Ranking antibody variants against a bacterial DM2 domain-containing protein

The starting design is an antibody Fv that sits mainly against loops of a bacterial DM2 domain-containing protein. All structures here are computer models, and every outcome is predicted from them rather than measured.

Target sequence: MHAPVQPSTELGAVVGNDKLPRSQVISKVWDYIKSNNLQNPENKREIMADDKLKKVFGKDKVTMFEMNKHISAHVKS

Starting design: VH: QVQLVQSGAEVKKPGASVKVSCKAFGYTFTDYLIHWVRQAPGQGLEWVGWIYPRTGMTRYAQKFQGRVTMTRDTSISTAYMELSRLRSDDTAVYYCARRIFLFEPTKGAYWGQGTMVTVSS VL: DIQMTQSPSSVSASVGDRVTIACQASQSIEDSLNWYQQRPGKAPQLLIYKASSLASGVPSRFSGSGSGTDFTLTINSLQPEDFATYYCQQHETGRYTFGGGTKLEIK

Here is the predicted structure of the unmutated complex.
């Protein structure tokens, strides 16, 4: 977790292709979510996936808790 | 003083399309989802889908996927629902609704007055 | 989509009676359940949100309970204006589902 990780191709479309610490990858995904208005205004815990995030999540909505699991599946040391 | 005002009743033949409008007043149109819900005569409520006016993102009930299109024009605070390839069992009152998530200055969910769509040969 | 099953489909009751209406989700929706009241010829009105919280202006004779998959709406001491149709509605997912409704009729 301390060492930089490589985003997958799909995650790289959201956060870029540079190796980064996992915490920075998560932060960049949140920046993308907020700048693109992807939180459900009726339930802020719910992320309404756009086309890029659908490729990372494999589905069109996720909760905040399940999101980190999907991000972890899209990085490697 | 939140209000949703819908377009007038429509009579259509099978196979046609209908487009219902819903104009929003008294709040920031882009801050809330607009839901579309229908009710056939003597029947229960059926959720059709929602649109998020800020982004144009939509989600539709599986039953309507491929036949419904929801759009909006933020410059006039108006949402639209278009249903294509109409059948007689699409005869219903169509409502737009905004959910107030909790204790906004105005209270509860807000519903438009409904638009009757009649599909008959 | 999550299926919502409401029971009974209709109830005949008198003013002053206590009525209980049930709603069951096909999977857990936690407390993401609303109840709506619809009077004849009118748009639905929000009655209960988050399974048990009364919407503004709703009389205390209405109460909601439950979580997960099983929910109830209870109306104590029915009034003439309570004869209407009641719907549950889940909002846990990005797609929403209504129950089939319960028509409350005067006996």
């Amino acid at each position: 977790m301390h060492a930089p990780v490589q985003p997958s191709t799909e995650l790289g479309a959201v956060v870029g292709n540079d190796k980064l610490p996992r915490s920075q990858v998560i932060s960049k995904v949140w920046d993308y979510i907020k700048s693109n208005n992807l939180q459900n205004p009726e339930n802020k815990r719910e992320i309404m996936a756009d086309d890029k995030l659908k490729k990372v999540f494999g589905k069109d909505k996720v909760t905040m808790f399940e999101m980190n699991k999907h991000i972890s599946a899209h990085v490697k040391s | 003083q939140v209000q949703l005002v819908q377009s007038g009743a429509e009579v259509k033949k099978p196979g046609a399309s209908v487009k219902v409008s819903c104009k929003a007043f008294g709040y920031t149109f882009t801050d809330y989802l607009i839901h579309w819900v229908r009710q056939a005569p003597g029947q229960g409520l059926e959720w059709v889908g929602w649109i998020y006016p800020r982004t144009g993102m939509t989600r539709y009930a599986q039953k309507f996927q491929g036949r419904v299109t929801m759009t909006r024009d933020t410059s006039i605070s108006t949402a639209y629902m278009e249903l294509s390839r109409l059948r007689s069992d699409d005869t219903a009152v169509y409502y737009c609704a905004r959910r107030i998530f909790l204790f906004e200055p105005t209270k509860g969910a807000y519903w438009g007055q409904g638009t009757m769509v009649t599909v008959s040969s | 989509d999550i299926q919502m099953t409401q029971s009974p489909s209709s109830v005949s009751a008198s003013v002053g009676d206590r009525v209980t209406i049930a709603c069951q989700a096909s999977q857990s929706i936690e407390d993401s359940l609303n109840w709506y009241q619809q009077r004849p010829g009118k748009a639905p009105q929000l009655l209960i949100y988050k399974a048990s919280s009364l919407a503004s202006g709703v009389p205390s004779r209405f109460s909601g309970s439950g979580s997960g998959t099983d929910f109830t709406l209870t109306i104590n001491s029915l009034q003439p204006e309570d004869f209407a149709t009641y719907y549950c509605q889940q909002h846990e997912t990005g797609r929403y589902t209504f129950g089939g409704g319960t028509k409350l009729e005067i006996k």

Numbering runs sequentially along each chain. Binder residues are marked VH or VL, and unmarked residues belong to the target.

The target's Glu42 forms hydrogen bonds with VH His35 and VL Tyr96, and a salt bridge with VH Arg99. VH Leu33 rests against Pro41 and Glu42, while VH Trp50, VH Tyr52 and VH Met57 gather around Met48.

What happens with VL T93I, where the threonine only grazes Lys61?

Prediction: This candidate ranks worse, so the starting design remains the incumbent, the best so far. Isoleucine also just grazes Lys61, and VH Leu102 gains contact with Glu42. The contacts do not explain the decline.

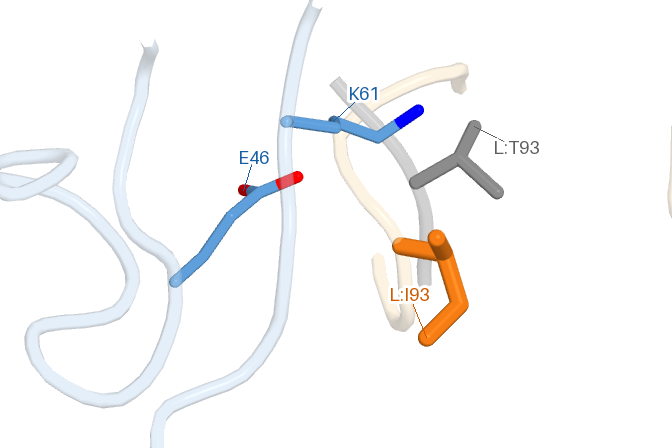
VL T93I is shown with Glu46 and Lys61, the old side chain in gray, the new in orange and target residues in blue. The close-ups each come from a single predicted structure, whose polar contacts are dashed; the discussion ignores those that don't recur across predictions.

How about VL T93W/Y96H, which changes that threonine and the tyrosine bonded to Glu42?

Prediction: By the model, binding is far less likely. No reliable pose emerges. Losing the tyrosine's hydrogen bond is a plausible cause, though the bulky tryptophan could contribute.

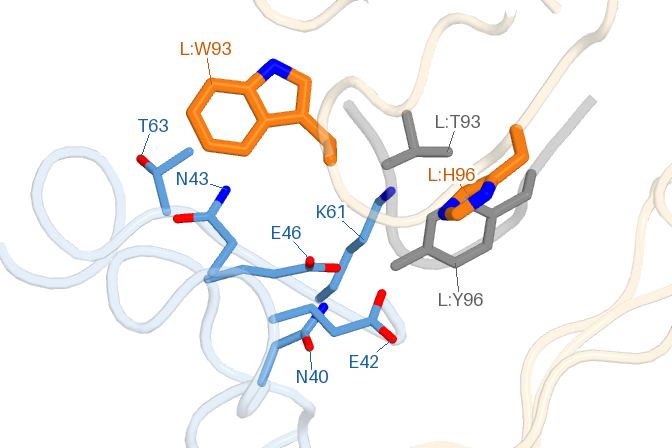
VL T93W/Y96H is shown with target residues including Glu42 and Lys61.

VH Arg99 pairs with Glu42, while VH Phe103 makes no consistent contact. What does VH R99F/F103D do?

Prediction: It is expected to enhance affinity greatly and becomes the incumbent. VH Phe99 only brushes Glu42, but VH Asp103 hydrogen-bonds to the Lys44 backbone and forms a salt bridge with Arg45. A polar side chain seems to suit this stretch, although the two substitutions' effects cannot be separated.

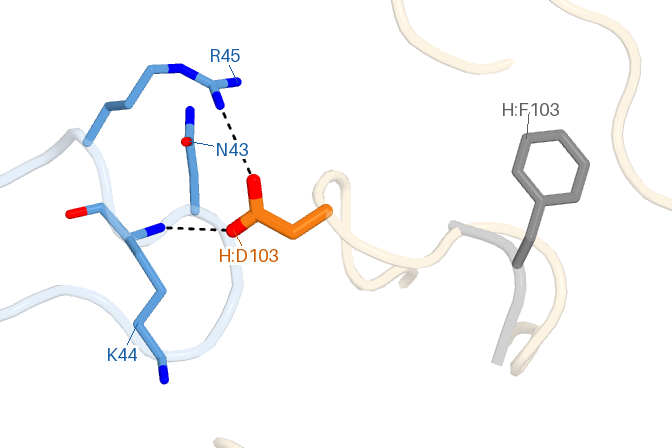
VH F103D is shown with Asn43, Lys44 and Arg45, the old binder laid onto the new pose.

VH Leu102 touches Asn43 and shares a backbone-to-backbone hydrogen bond with Glu42. Does VH L102F matter?

Prediction: The ranking hardly moves, and the incumbent stays. Phenylalanine keeps both interactions and adds packing against Glu42. A bond between backbones probably leaves some freedom in the choice of side chain.

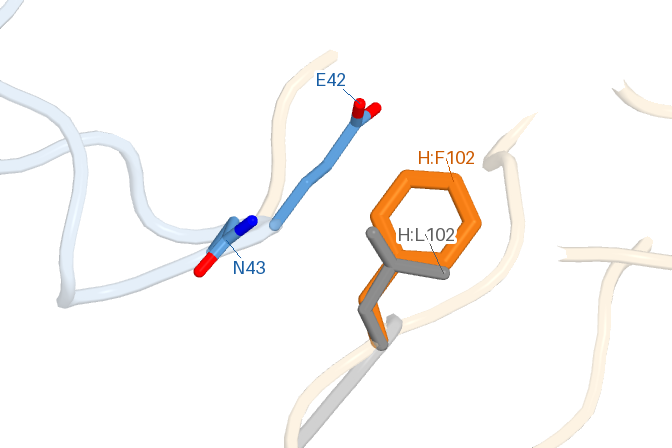
VH L102F is shown with Glu42 and Asn43.

What follows from VH D103L/VL Y96L, replacing the partner of Lys44 and Arg45 along with a partner of Glu42?

Prediction: A large reduction in affinity is expected, and the model cannot place the binder with confidence. Leucine side chains cannot form hydrogen bonds or salt bridges, so either substitution, or both, may be responsible.

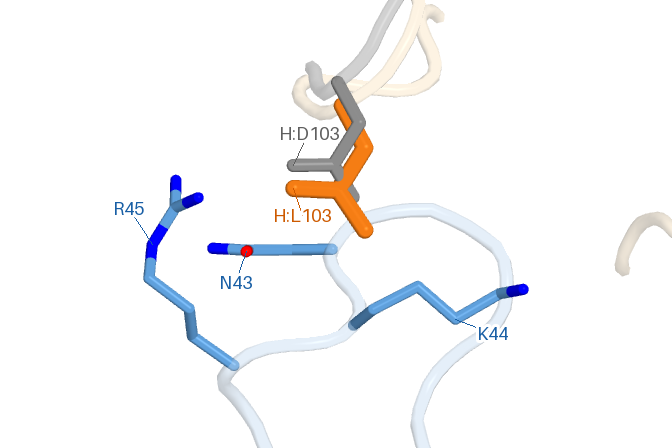
VH D103L is laid onto the earlier pose, with Asn43, Lys44 and Arg45.

VH Leu33 lies against Pro41 and Glu42. How does VH L33Y fare?

Prediction: It ranks far worse, with no dependable pose. The larger aromatic ring may not fit the space that leucine occupies against this loop.

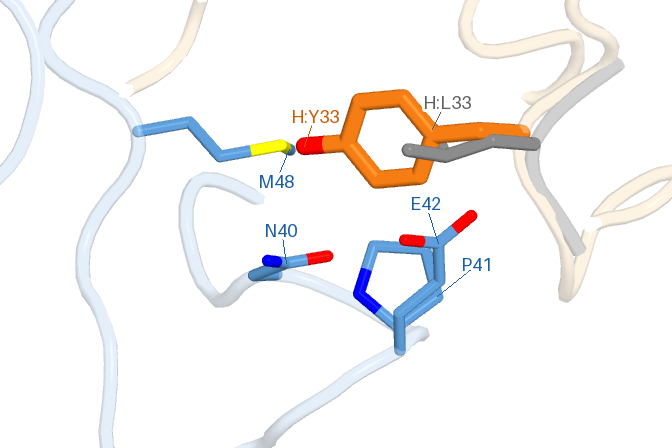
VH L33Y is laid onto the earlier pose, with Asn40, Pro41, Glu42 and Met48.

In the incumbent, VH Phe101 also packs against Pro41 and Glu42. What about VH F101S?

Prediction: This candidate is more likely to bind, by the model, and takes over as incumbent. Serine still touches Glu42 and hydrogen-bonds to the Pro41 backbone. A small hydroxyl group probably satisfies the backbone carbonyl in a way the ring cannot.

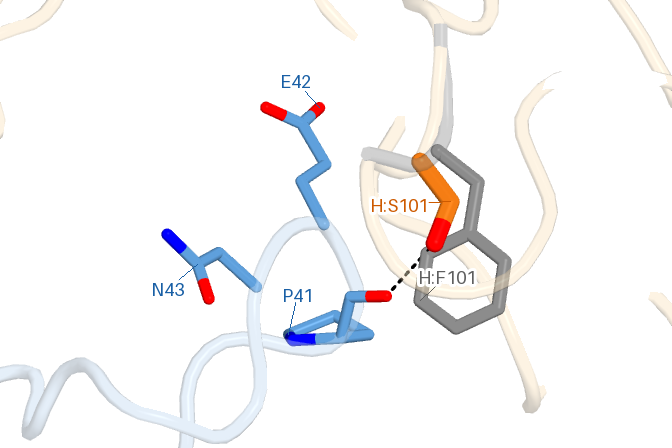
VH F101S is shown with Pro41, Glu42 and Asn43.

VH Trp50 contacts Met48, and VH Met57 contacts Met48 and Asp50. What if VH W50I/M57W relocates the tryptophan?

Prediction: The pair is expected to reduce affinity. VH Ile50 has no stable contact, and VH Trp57 touches Met48 but not Asp50. Thinner packing around the hydrophobic Met48 is a likely reason.

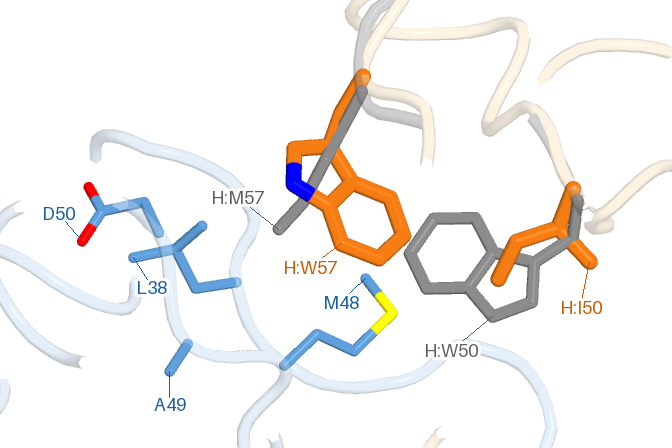
VH W50I/M57W is shown with Leu38, Met48, Ala49 and Asp50.

What does VH L33S do to the leucine's site against Pro41 and Glu42?

Prediction: The model finds binding far less likely and gives no trustworthy pose. Since both small serine and large tyrosine fare badly, the site appears to favor a medium-sized hydrophobic side chain.

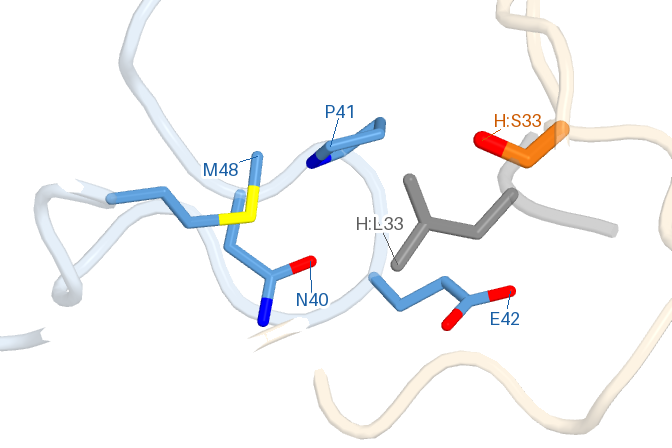
VH L33S is shown with Asn40, Pro41, Glu42 and Met48.

VH Tyr32 skims Pro41, and VH Phe99 skims Glu42. How does VH Y32I/F99Y compare?

Prediction: It ranks about level and is not kept. VH Ile32 packs against Glu42, while VH Tyr99 stays marginal. Both positions seem peripheral, though opposing effects could also cancel.

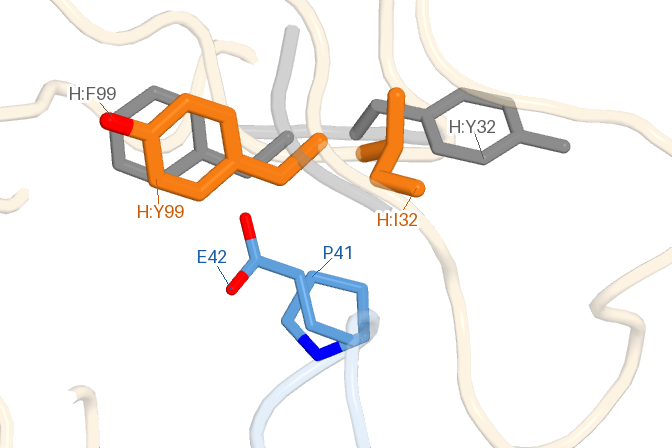
VH Y32I/F99Y is shown with Pro41 and Glu42.

And VH Y32T/I100F, which changes the same tyrosine and an isoleucine in faint contact with Glu42?

Prediction: Expected affinity is essentially unchanged, so the incumbent holds. The new residues touch Pro41 and Glu42 just as lightly, suggesting that neither side chain carries much of the interface.

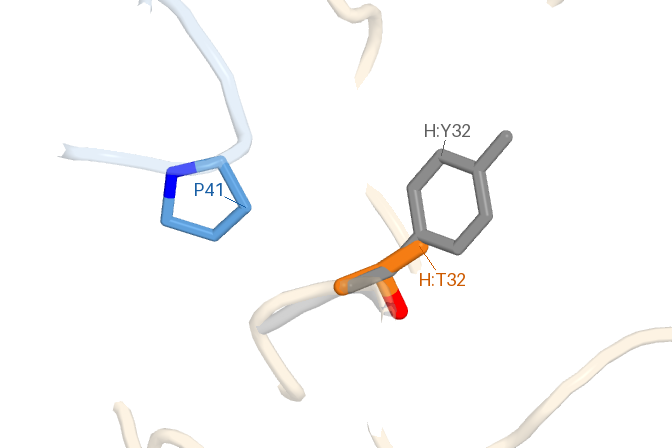
VH Y32T is shown with Pro41.

VH His35 hydrogen-bonds to Glu42, and VH Tyr52 spans Pro41 and Met48. Where does VH H35N/Y52V land?

Prediction: It ranks worse than the incumbent. Asparagine preserves the bond, but valine reaches only Met48, and VH Met57 loses Asp50. The lost packing may be the cause, although neither substitution is tested alone.

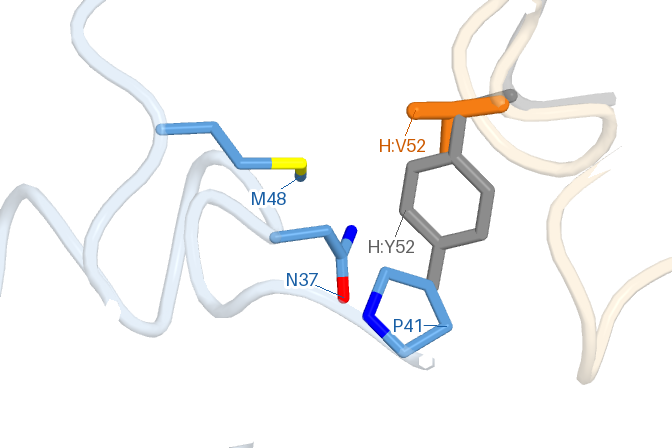
VH Y52V is shown with Asn37, Pro41 and Met48.

VH Asp103 now rests on Lys44 and bonds to its backbone, while VH Glu104 has no lasting contact. What comes of VH D103N/E104D?

Prediction: Binding is about as likely as before, by the model, and the pair is set aside. VH Asn103 keeps the Lys44 interactions, bonds to the Pro41 backbone and touches Asn43, while VH Asp104 remains unengaged. Hydrogen bonding may matter more than charge at VH position 103.

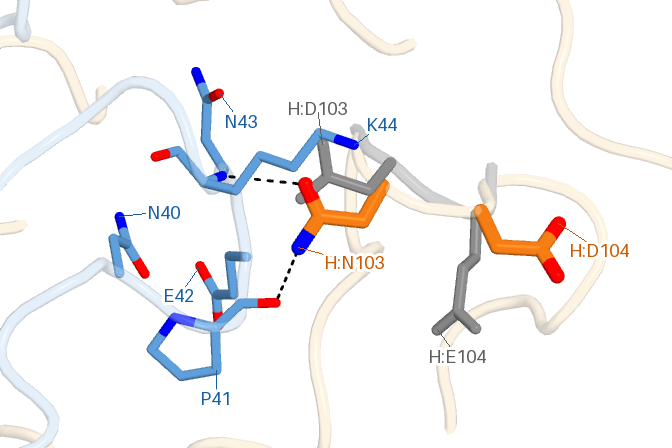
VH D103N/E104D is shown with the target stretch from Asn40 to Lys44.

VL Gly94 scarcely reaches Lys61. What is the effect of VL G94W?

Prediction: The candidate roughly ties, leaving the incumbent in place. Tryptophan packs against Asn40, Met48, Asp60 and Lys61 and bonds to the Asp60 backbone. VH Arg59 trades its packing and backbone bond at Asp60 for a salt bridge, while VL Glu92 loses its salt bridge with Lys61. The gains and losses may offset each other.

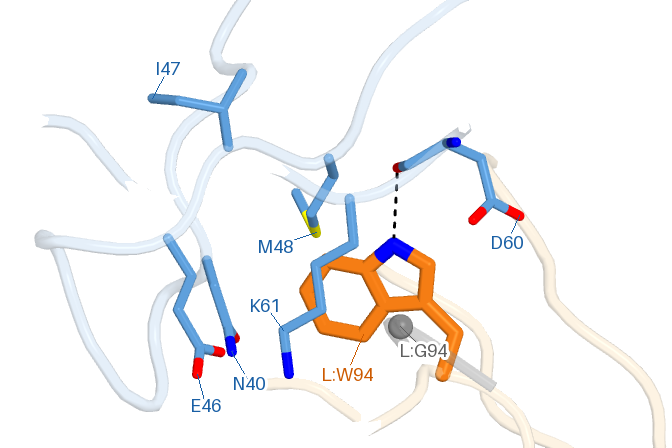
VL G94W is shown with target residues including Asn40, Met48, Asp60 and Lys61.

What about VH T55N/VL G94L, changing that glycine together with a threonine that rests on Asn37?

Prediction: The pair is expected to enhance affinity and is carried forward. VH Asn55 keeps the packing and hydrogen-bonds to the backbones of Asn36 and Asn37. VL Leu94 lies against Met48, Asp60 and Lys61, with the same salt-bridge changes that accompany tryptophan. The benefit could come from the amide's bonds, a better fit of leucine, or both.

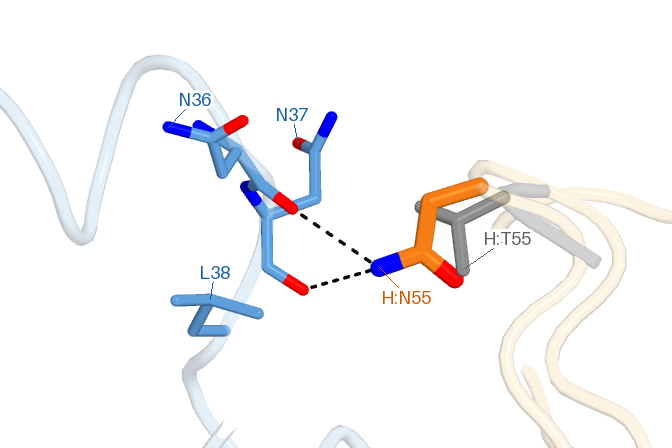
VH T55N is shown with Asn36, Asn37 and Leu38.

VH Asp103 holds Lys44, and VL Glu92 bonds through its backbone to Lys61. How does VH D103N/VL E92K rank?

Prediction: It ranks much the same and is not adopted. Asparagine again adds contacts with Pro41 and Asn43, and VL Lys92 keeps the backbone bond. The charge reversal may be tolerated because the incumbent already lacks the Lys61 salt bridge.

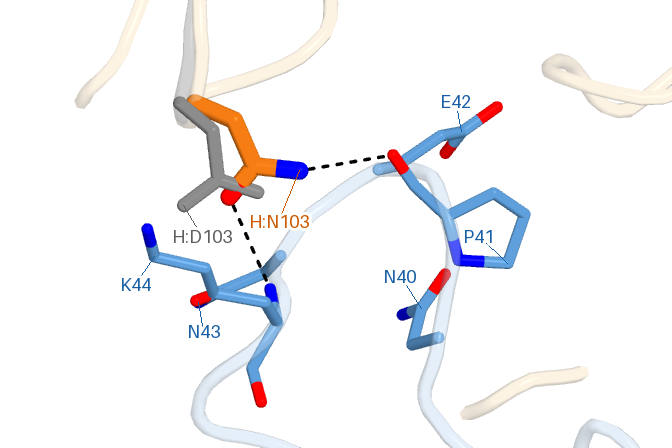
VH D103N is shown with target residues Asn40 through Lys44.

Neither VH Thr106 nor VH Ala109 consistently meets the target. What does VH T106K/A109S bring?

Prediction: No appreciable change in affinity is expected, and the incumbent stands. The replacements do not engage the target either, which probably explains the tie.

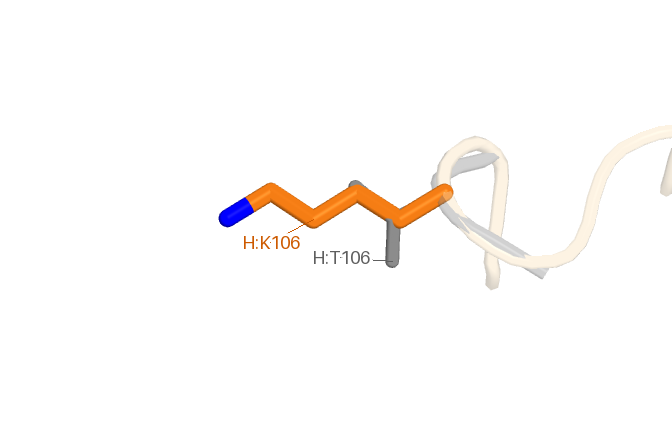
VH T106K is shown with no target residue close enough to draw.

The best design overall carries VH T55N/R99F/F101S/F103D and VL G94L. It ranks far better than the start, and its interface is modelled with confidence.

Final design: VH: QVQLVQSGAEVKKPGASVKVSCKAFGYTFTDYLIHWVRQAPGQGLEWVGWIYPRNGMTRYAQKFQGRVTMTRDTSISTAYMELSRLRSDDTAVYYCARFISLDEPTKGAYWGQGTMVTVSS VL: DIQMTQSPSSVSASVGDRVTIACQASQSIEDSLNWYQQRPGKAPQLLIYKASSLASGVPSRFSGSGSGTDFTLTINSLQPEDFATYYCQQHETLRYTFGGGTKLEIK

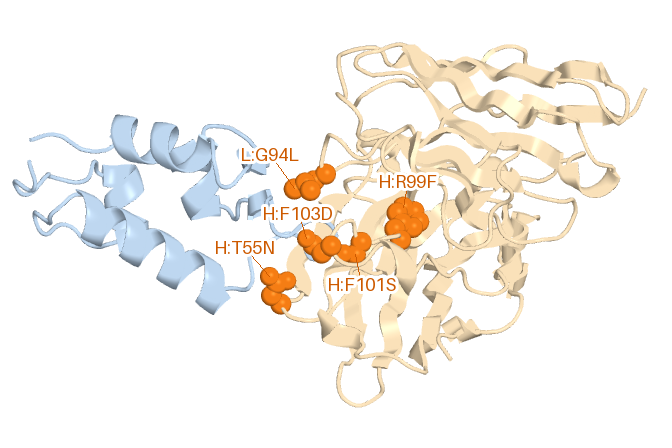
The final complex shows the target in pale blue, the binder in pale orange and the side chains that differ from the start as orange spheres.

The predictions favor a binder that grips the target loop from Pro41 to Lys44. That means a medium-sized hydrophobe like VH Leu33, hydrogen-bond donors to Glu42 like VH His35 and VL Tyr96, and small polar side chains that reach the target backbone: serine at VH 101 and aspartate or asparagine at VH 103. A salt bridge to Glu42 appears unnecessary.

Around Met48, they favor broad packing from VH Trp50, VH Tyr52 and VH Met57. An amide at VH 55, facing Asn36 and Asn37, and leucine at VL 94 are favored as a pair. The predictions argue against a much larger or smaller residue at VH 33, and against combinations that remove VL Tyr96 or shrink the aromatics beside Met48. Added contacts alone do not ensure a better rank.